How does a small helical protein grip a patch of β-sheet where greasy and charged side chains sit side by side? That is the problem posed by this site on a DUF4387 domain-containing protein. Phenylalanines, valines and isoleucines offer surface to bury, while the lysines, arginine and aspartates among them need water or a polar partner. All the structures and outcomes here are computer predictions, and none has been checked by experiment.

The target sequence: MVKLKDIVKIVRSKNAGPFKLTIDLFFDDKDKYLLVKNSKTITKRKIAKIYRIPEENVEGIFFVDNVLGIKITIIKKTASDEIYATDVYGAQQHIPIMDLTIQP

The starting design, an 82-residue minibinder: SNPPLSLEQLKELLRSMLEMFGDDDEEDAEARRRVAGAKSEEEVRELIRKFVERRVRRFRRNGKYDEAEMLKKHAEEILGAQ

This is the structural model for those sequences.
């Protein structure tokens, strides 16, 4: 078993306007990307559980094969953003996903 | 040594780059409009080159060196040795 933080190359998060958060995962190795994609570990249900939100608020998970990237979009319920009230304006909102365990 | 990309594959590559490496600013919106209307592989290859050059420069200016190098690497691998 391996944690996402140990195989992803770059992780970033940012607010996309007042009502959305995006989390981008970048891989520099096709095998690592496919390991994560094919494990089916990154799903709307799993993301919703990690972020303690309704599953319908995970707007999308997009696997961008051409550039070995995964984009996760989360809808915030309010403009004041309550997922990580103490973070630096969205820059730290990816931390909960980093400990996700990838199981083959 | 990948097979040559078709026009539609090149368009999808630029859209993928815009999705993962773009910021949805006005220059990115213009690139999306131009790729939608592009009619030749050379047009789309030029749009990709312009996006990559602009975005790599911005990443480096902002200290995001890993993002810059990753975008460059994807462009070189997919567009071939140009």
């Amino acid at each position: 078993m391996v944690k996402l933080k140990d195989i992803v190359k770059i992780v970033r998060s940012k607010n996309a306007g007042p009502f959305k958060l995006t989390i981008d995962l970048f891989f520099d190795d096709k095998d690592k990307y496919l390991l994560v994609k094919n494990s089916k570990t990154i799903t709307k249900r799993k993301i919703a559980k990690i972020y303690r939100i309704p599953e319908e608020n995970v707007e999308g998970i997009f696997f961008v094969d051409n550039v070995l990237g995964i984009k996760i979009t989360i809808i915030k319920k309010t403009a004041s953003d309550e997922i990580y009230a103490t973070d630096v304006y969205g820059a730290q909102q990816h931390i909960p996903i980093m400990d996700l365990t990838i199981q083959p | 040594s990948n097979p040559p990309l078709s026009l539609e594959q090149l368009k999808e590559l630029l859209r993928s780059m815009l999705e993962m490496f773009g910021d949805d600013d006005e220059e990115d919106a213009e690139a999306r409009r131009r790729v939608a209307g592009a009619k030749s592989e050379e047009e789309v290859r030029e749009l990709i080159r312009k996006f990559v050059e602009r975005r790599v420069r911005r990443f480096r200016r902002n200290g995001k060196y890993d993002e810059a190098e990753m975008l460059k690497k994807h462009a070189e691998e997919i567009l071939g040795a140009q």

The binder meets the target mainly with helices 1 and 4. From helix 1, M20 and F21 lie against the target's F26 and V67, while from helix 4, M70 and H74 reach its strands and loops. Each variant is made from the best design so far and compared with it.

Does K73R leave the binder binding better or worse? Neither; predicted binding is about equal. This helix 4 position only grazes the target's D28, as lysine or as arginine. The swap preserves both the positive charge and the marginal contact, and we stay with the starting design.

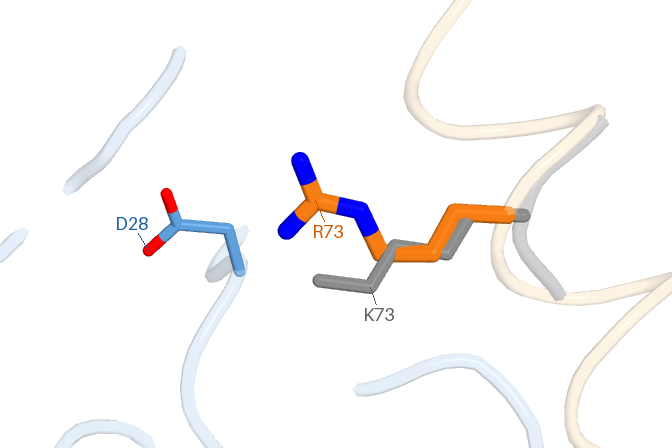
K73R beside the target's D28, with the old side chain gray, the new one orange and target residues blue. In every panel, a dashed line is a polar contact in that particular model; the text follows the consensus of the predictions, so the two can differ.

Does E12K/L13F enhance binding? No, it is predicted to reduce it. On helix 1, position 12 brushes the target's N66 with either charge, while F13 rests against N66 and V67, which leucine hardly reached. The added contact does not explain the loss, and either swap could be responsible.

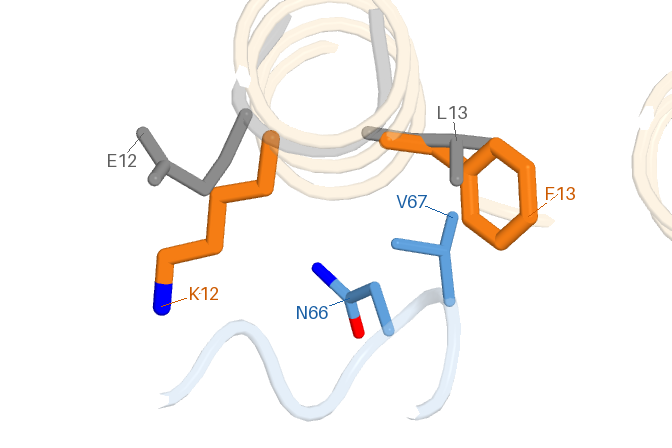
E12K/L13F with the target's N66 and V67.

Would H74F/I78V push affinity up or down? Down, and sharply, in the prediction, which yields no reliable complex. On helix 4, H74 hydrogen-bonds to the backbone of the target's V67 and leans on V67 and L68, while I78 skims N66. A phenylalanine ring cannot make that hydrogen bond, a plausible cause, although the shortening at 78 may also count.

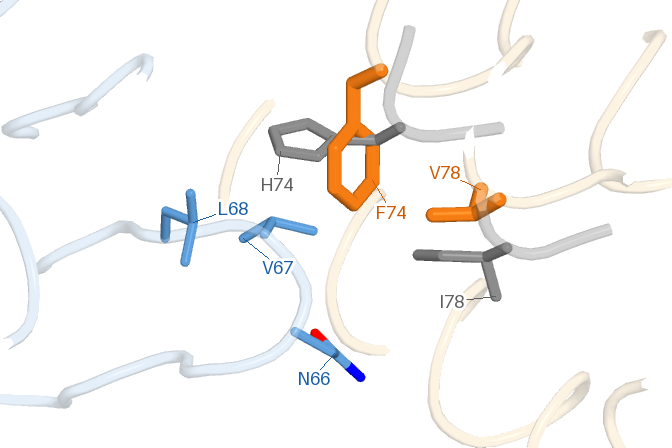
H74F/I78V with the target's N66, V67 and L68.

Is D66L deleterious to binding? No, it is predicted to be neutral. The aspartate on helix 4 lies against the target's I10, and leucine touches K9 as well. A greasy side chain seems a natural neighbour for isoleucine, but it brings no clear gain, so D66 stays.

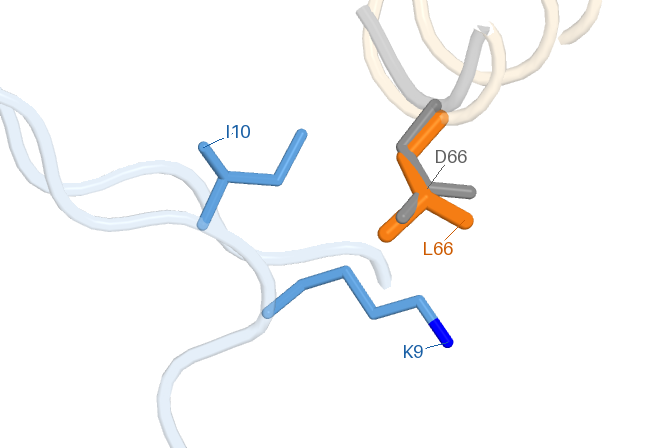
D66L with the target's K9 and I10.

What does L13Y do to complex formation? It is predicted to disfavour it strongly, and the binder finds no dependable position on the target. L13 sits at the fringe of the target's N66 and V67. Losing so faint a contact should cost little, so the trouble may lie in fitting a bulky ring and its hydroxyl here.

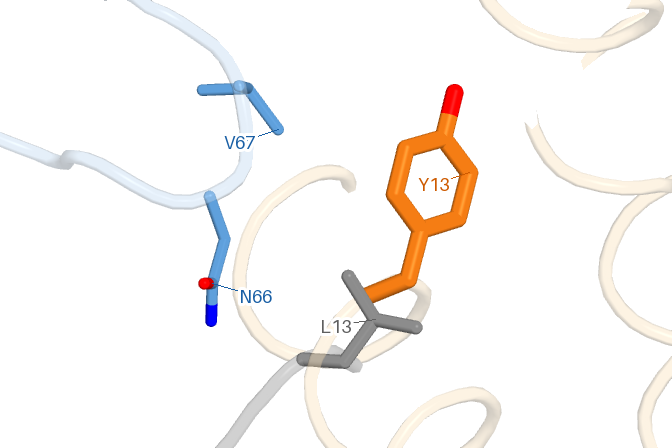
L13Y with the target's N66 and V67.

Is binding better or worse with F59L/E67D? Predicted binding is far worse, with no trustworthy pose. F59, on helix 3, has only a glancing contact with the target's R12, and E67, on helix 4, lies against I10. Both side chains shrink. Aspartate offers I10 less carbon and suits helices less well than glutamate, but the two swaps cannot be separated here.

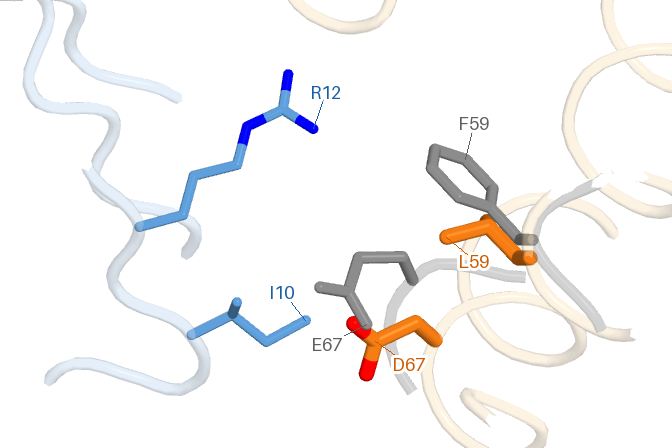
F59L/E67D with the target's I10 and R12, the variant laid onto the earlier design's pose.

Does F59L/H74L strengthen binding? No, the prediction is much weaker binding. L74 still touches the target's V67 but gives up the backbone hydrogen bond and the L68 contact, and L59 has no lasting contact. A new salt bridge from the binder's E67 to R12 does not rescue it. Both replacements of H74 remove its polar ring, which hints that it matters, though F59L also appears in another poor variant.

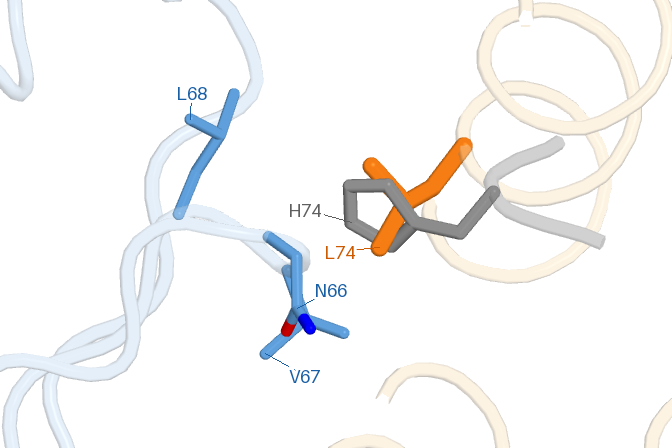
H74L with the target's N66, V67 and L68.

Which way does E12K/S16A move affinity? Predicted affinity falls steeply, and the complex becomes uncertain. S16, on helix 1, hydrogen-bonds to the target's N66 and nestles against N66 and V67. Alanine lacks the hydroxyl for that bond. This is a reasonable suspect, but E12K has now appeared in two losing variants and may share the blame.

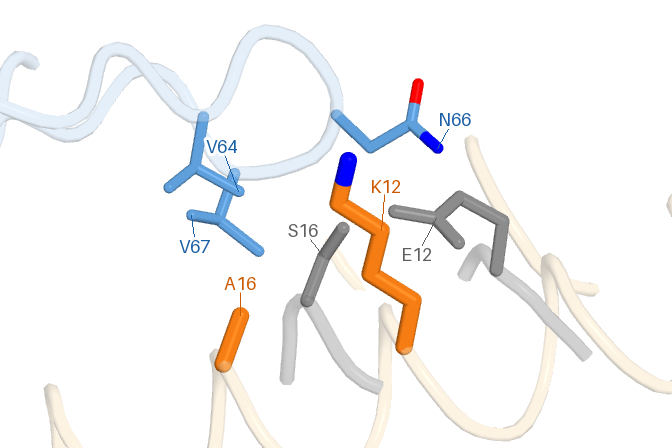
E12K/S16A with the target's V64, N66 and V67.

Does M70I/K73L harm binding? Yes, it is predicted to be deleterious. The binder's M70 stretches across the target's K9, I10, F26, F27 and D28, whereas the shorter, branched isoleucine reaches only K9 and I10. L73 settles against D28, putting a nonpolar group where a positive one was. Lost reach at 70 is a likely cost, though neither swap is tested alone.

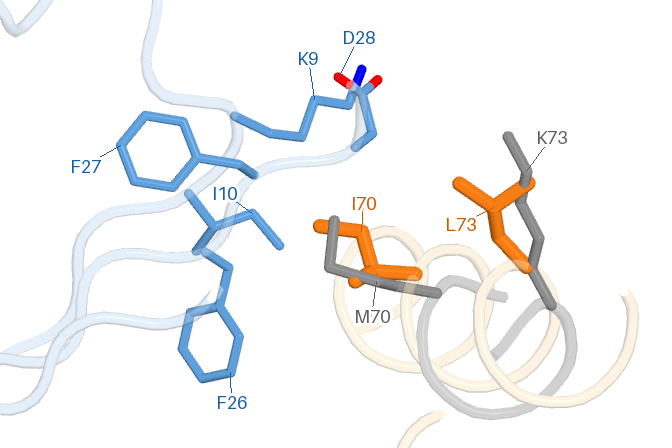
M70I/K73L with the target's K9, I10, F26, F27 and D28.

How does M20E/F59Y affect complex formation? The complex is predicted to be heavily disfavoured, with no convincing arrangement of the partners. The binder's M20 lies among the target's F26, V64, V67, G69, I70 and K71, and its backbone hydrogen-bonds to R12. Burying a carboxylate in that largely nonpolar hollow should be expensive. The hydroxyl added at 59 is a second unknown.

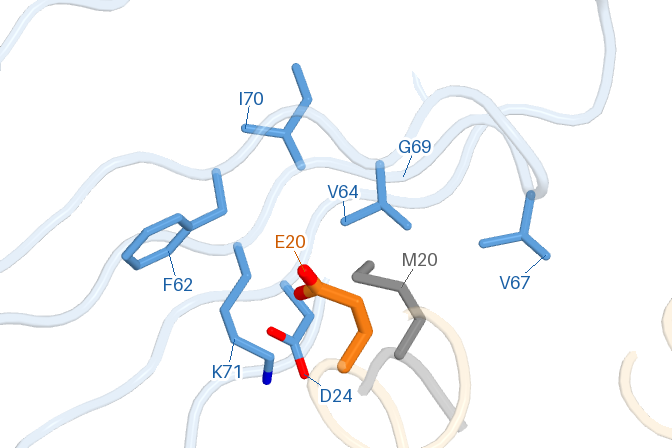
M20E with the target's D24, F62, V64, V67, G69, I70 and K71, the variant laid onto the earlier design's pose.

Does M20I/K73N make for better or worse binding? Much worse, by prediction, and again the binder's placement is unresolved. Isoleucine keeps position 20 greasy, but it branches near the backbone and may not follow methionine's flexible path into the hollow. Shape may therefore matter as well as polarity, although N73 also removes the charge near the target's D28.

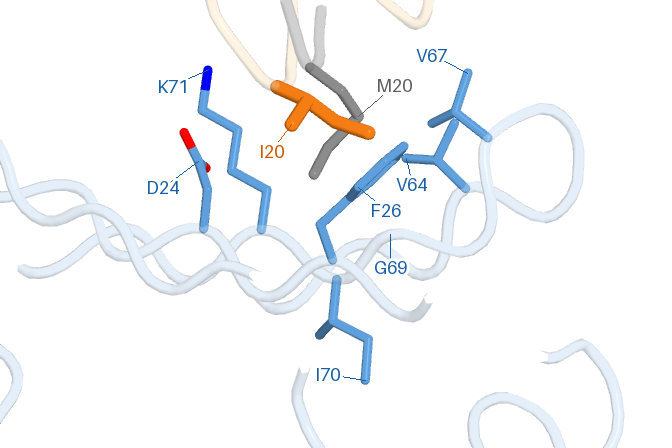
M20I with the target's D24, F26, V64, V67, G69, I70 and K71.

Does E19R enhance binding? No, modelled binding drops. E19, on helix 1, lies along the target's K71. Arginine keeps that contact, reaches F62 and gains a backbone hydrogen bond with K71. The contacts alone would suggest a gain, but placing a positive charge beside a lysine may cost more than they return.

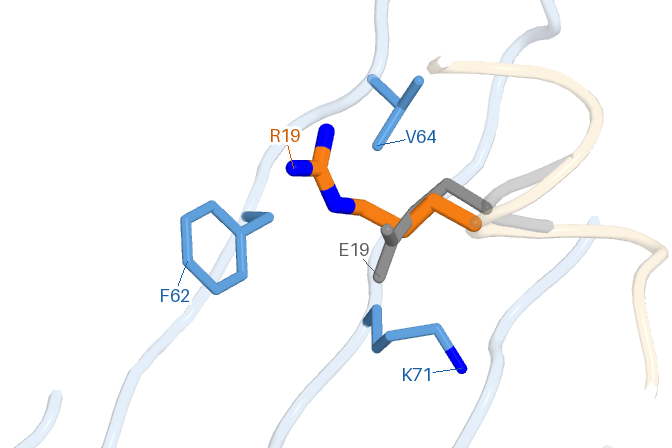
E19R with the target's F62, V64 and K71.

Does M70N send affinity up or down? Far down, as computed, with no credible pose left. Asparagine is short and polar, a poor substitute for the long chain that covers the target's I10 and F26. This lone swap shows that position 70 matters, and together with the isoleucine variant it suggests a need for both length and nonpolar character.

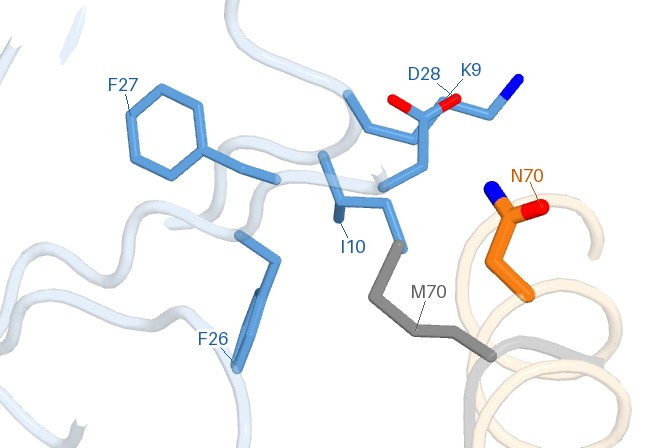
M70N with the target's K9, I10, F26, F27 and D28.

Is E19F/R55Q deleterious? No, it is predicted to be advantageous, and it becomes the best design so far. F19 spreads over the target's F62 and V64 while keeping K71, covering nonpolar surface without arginine's charge. The gain comes despite the loss of a salt bridge from the binder's D23 to K14. Position 55, on helix 3, has no persistent target contact before or after, so F19 is the likelier contributor, but that is unproven. Both swaps are carried forward.

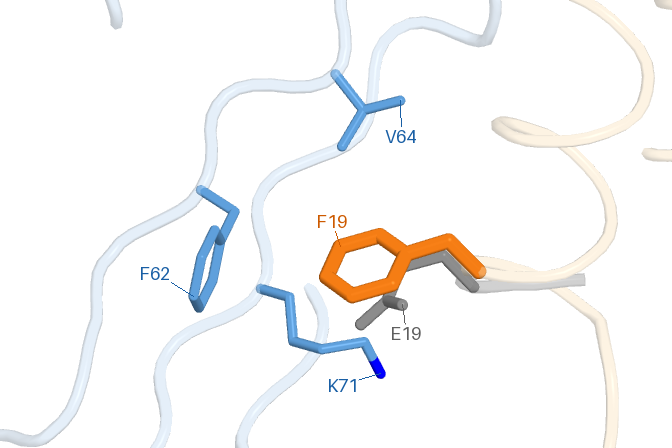
E19F with the target's F62, V64 and K71.

What does L13Y do to complex formation in this new background? It is again predicted to disfavour it strongly. Y13 and the binder's M17 now touch the target's V67, and the D23–K14 salt bridge returns. Meanwhile the binder's F21 loses V67, its D66 leaves I10 and its K64 parts from R12. The tyrosine seems to shift the interface at the expense of existing packing.

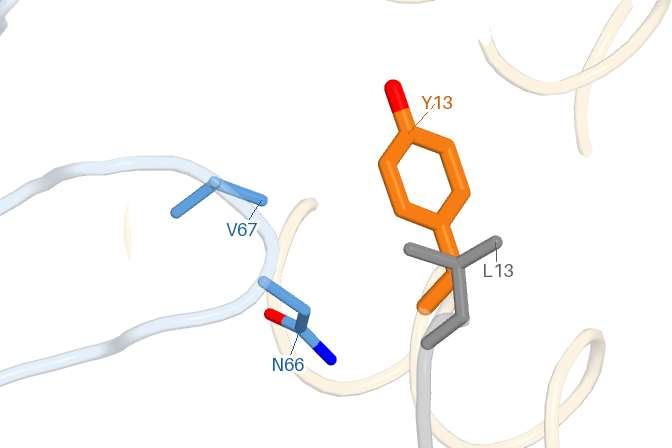
L13Y with the target's N66 and V67.

Does K64P/E67D leave binding better or worse? It is predicted to be far worse. In the best design so far, E67 both touches the target's I10 and forms a salt bridge with R12; D67 abandons both and pairs with K9. The binder's M70 also loses F27, though D23 regains K14. Proline removes a like-charge encounter between the binder's K64 and R12, but may strain its loop. Either swap could be at fault.

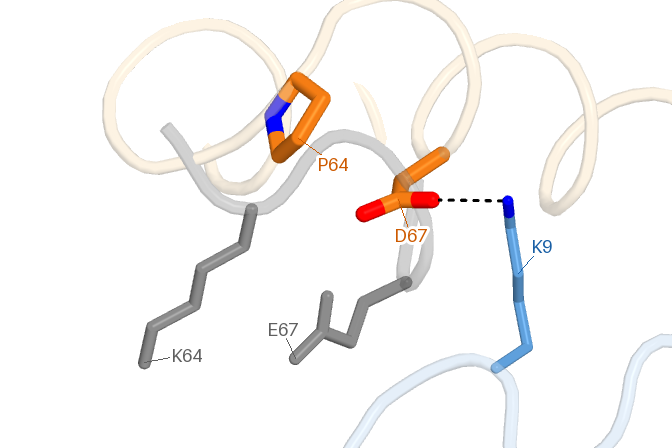
K64P/E67D with the target's K9, the old binder laid onto the new pose.

Does E67L enhance binding? Yes, predicted binding improves, making this the best design so far. Leucine gives up the salt bridge with the target's R12 but keeps I10 and reaches F26. Elsewhere, the binder's F19 gains a backbone hydrogen bond with K71, its K64 no longer sits near R12, and its M70 loses F27. Covering this greasy patch appears to be worth more than the ion pair.

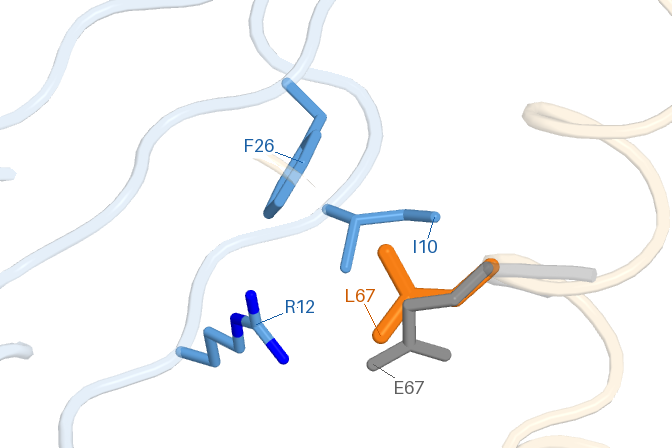
E67L with the target's I10, R12 and F26.

Would F21Y/L67W raise or lower affinity? It is predicted to lower it greatly. Y21, on helix 1, keeps the target's F26 but loses V67, and W67 trades F26 for R12 while holding I10. The binder's H74 also stops packing against V67. Extra bulk at either position may be prising the surfaces apart, so F21 and L67 stay.

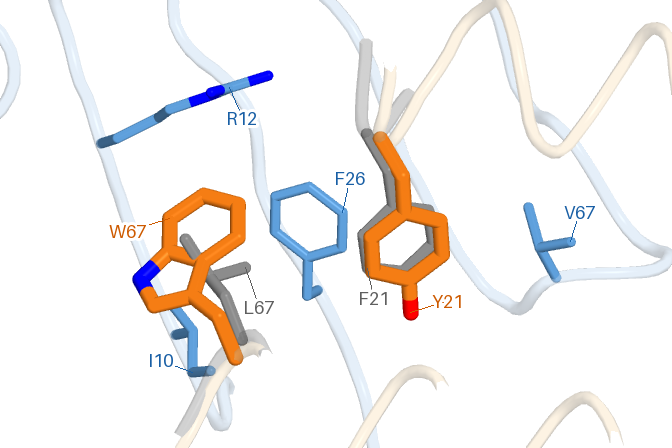
F21Y/L67W with the target's I10, R12, F26 and V67.

Is S6T/E41P harmful to binding? No, it looks neutral in the prediction. Position 6, in a loop, and position 41, on helix 3, make no sustained contact with the target in either form. Neither swap is kept.

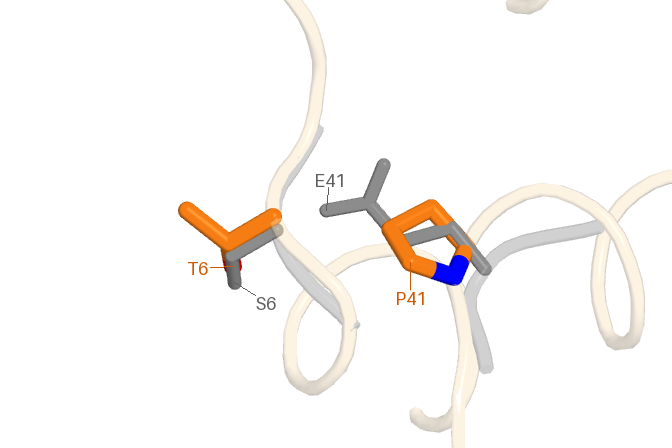
S6T/E41P, with no target residue close enough to be drawn.

The best design overall is E19F/R55Q/E67L. It is predicted to bind far better than the starting design, with a confidently modelled interface.

Its sequence: SNPPLSLEQLKELLRSMLFMFGDDDEEDAEARRRVAGAKSEEEVRELIRKFVERQVRRFRRNGKYDLAEMLKKHAEEILGAQ

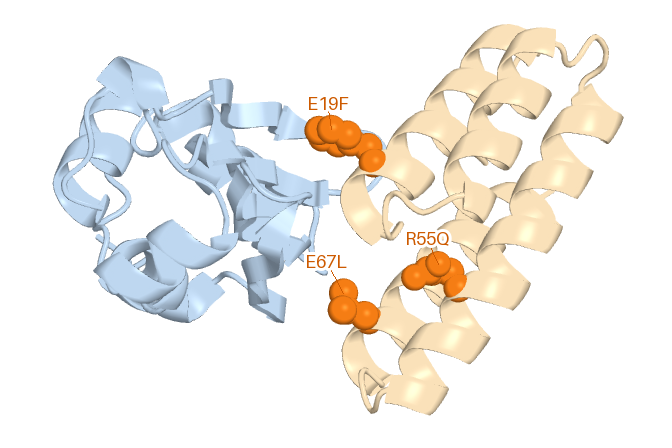
The final complex, with the target pale blue, the binder pale orange and side chains that differ from the start as orange spheres.

So what does this target want from a binder? The predictions favour a close-fitting nonpolar centre. That means flexible methionines at 20, in the hollow by the target's F26, V64 and V67, and at 70, across its I10 and F26. Around them go a phenylalanine at 19 over the target's F62 and V64, another at 21 against F26 and V67, and a leucine at 67 on I10 and F26. At the edge, the binder's S16 and H74 supply hydrogen bonds to the target's N66 and V67 backbone. Of these preferences, those at 67 and 70 are the best supported, because single swaps test them.

The predictions argue against tyrosine at 13, arginine at 19 and a short polar residue at 70. Less certainly, since the swaps came in pairs, they discourage aromatic bulk at 13 generally, charge or branching at 20, aspartate or tryptophan at 67, tyrosine at 21, and removing the polar groups at 16 and 74. Extra contacts and salt bridges are no guarantee here: the predicted gains come with uncharged side chains that fit the target's nonpolar patches.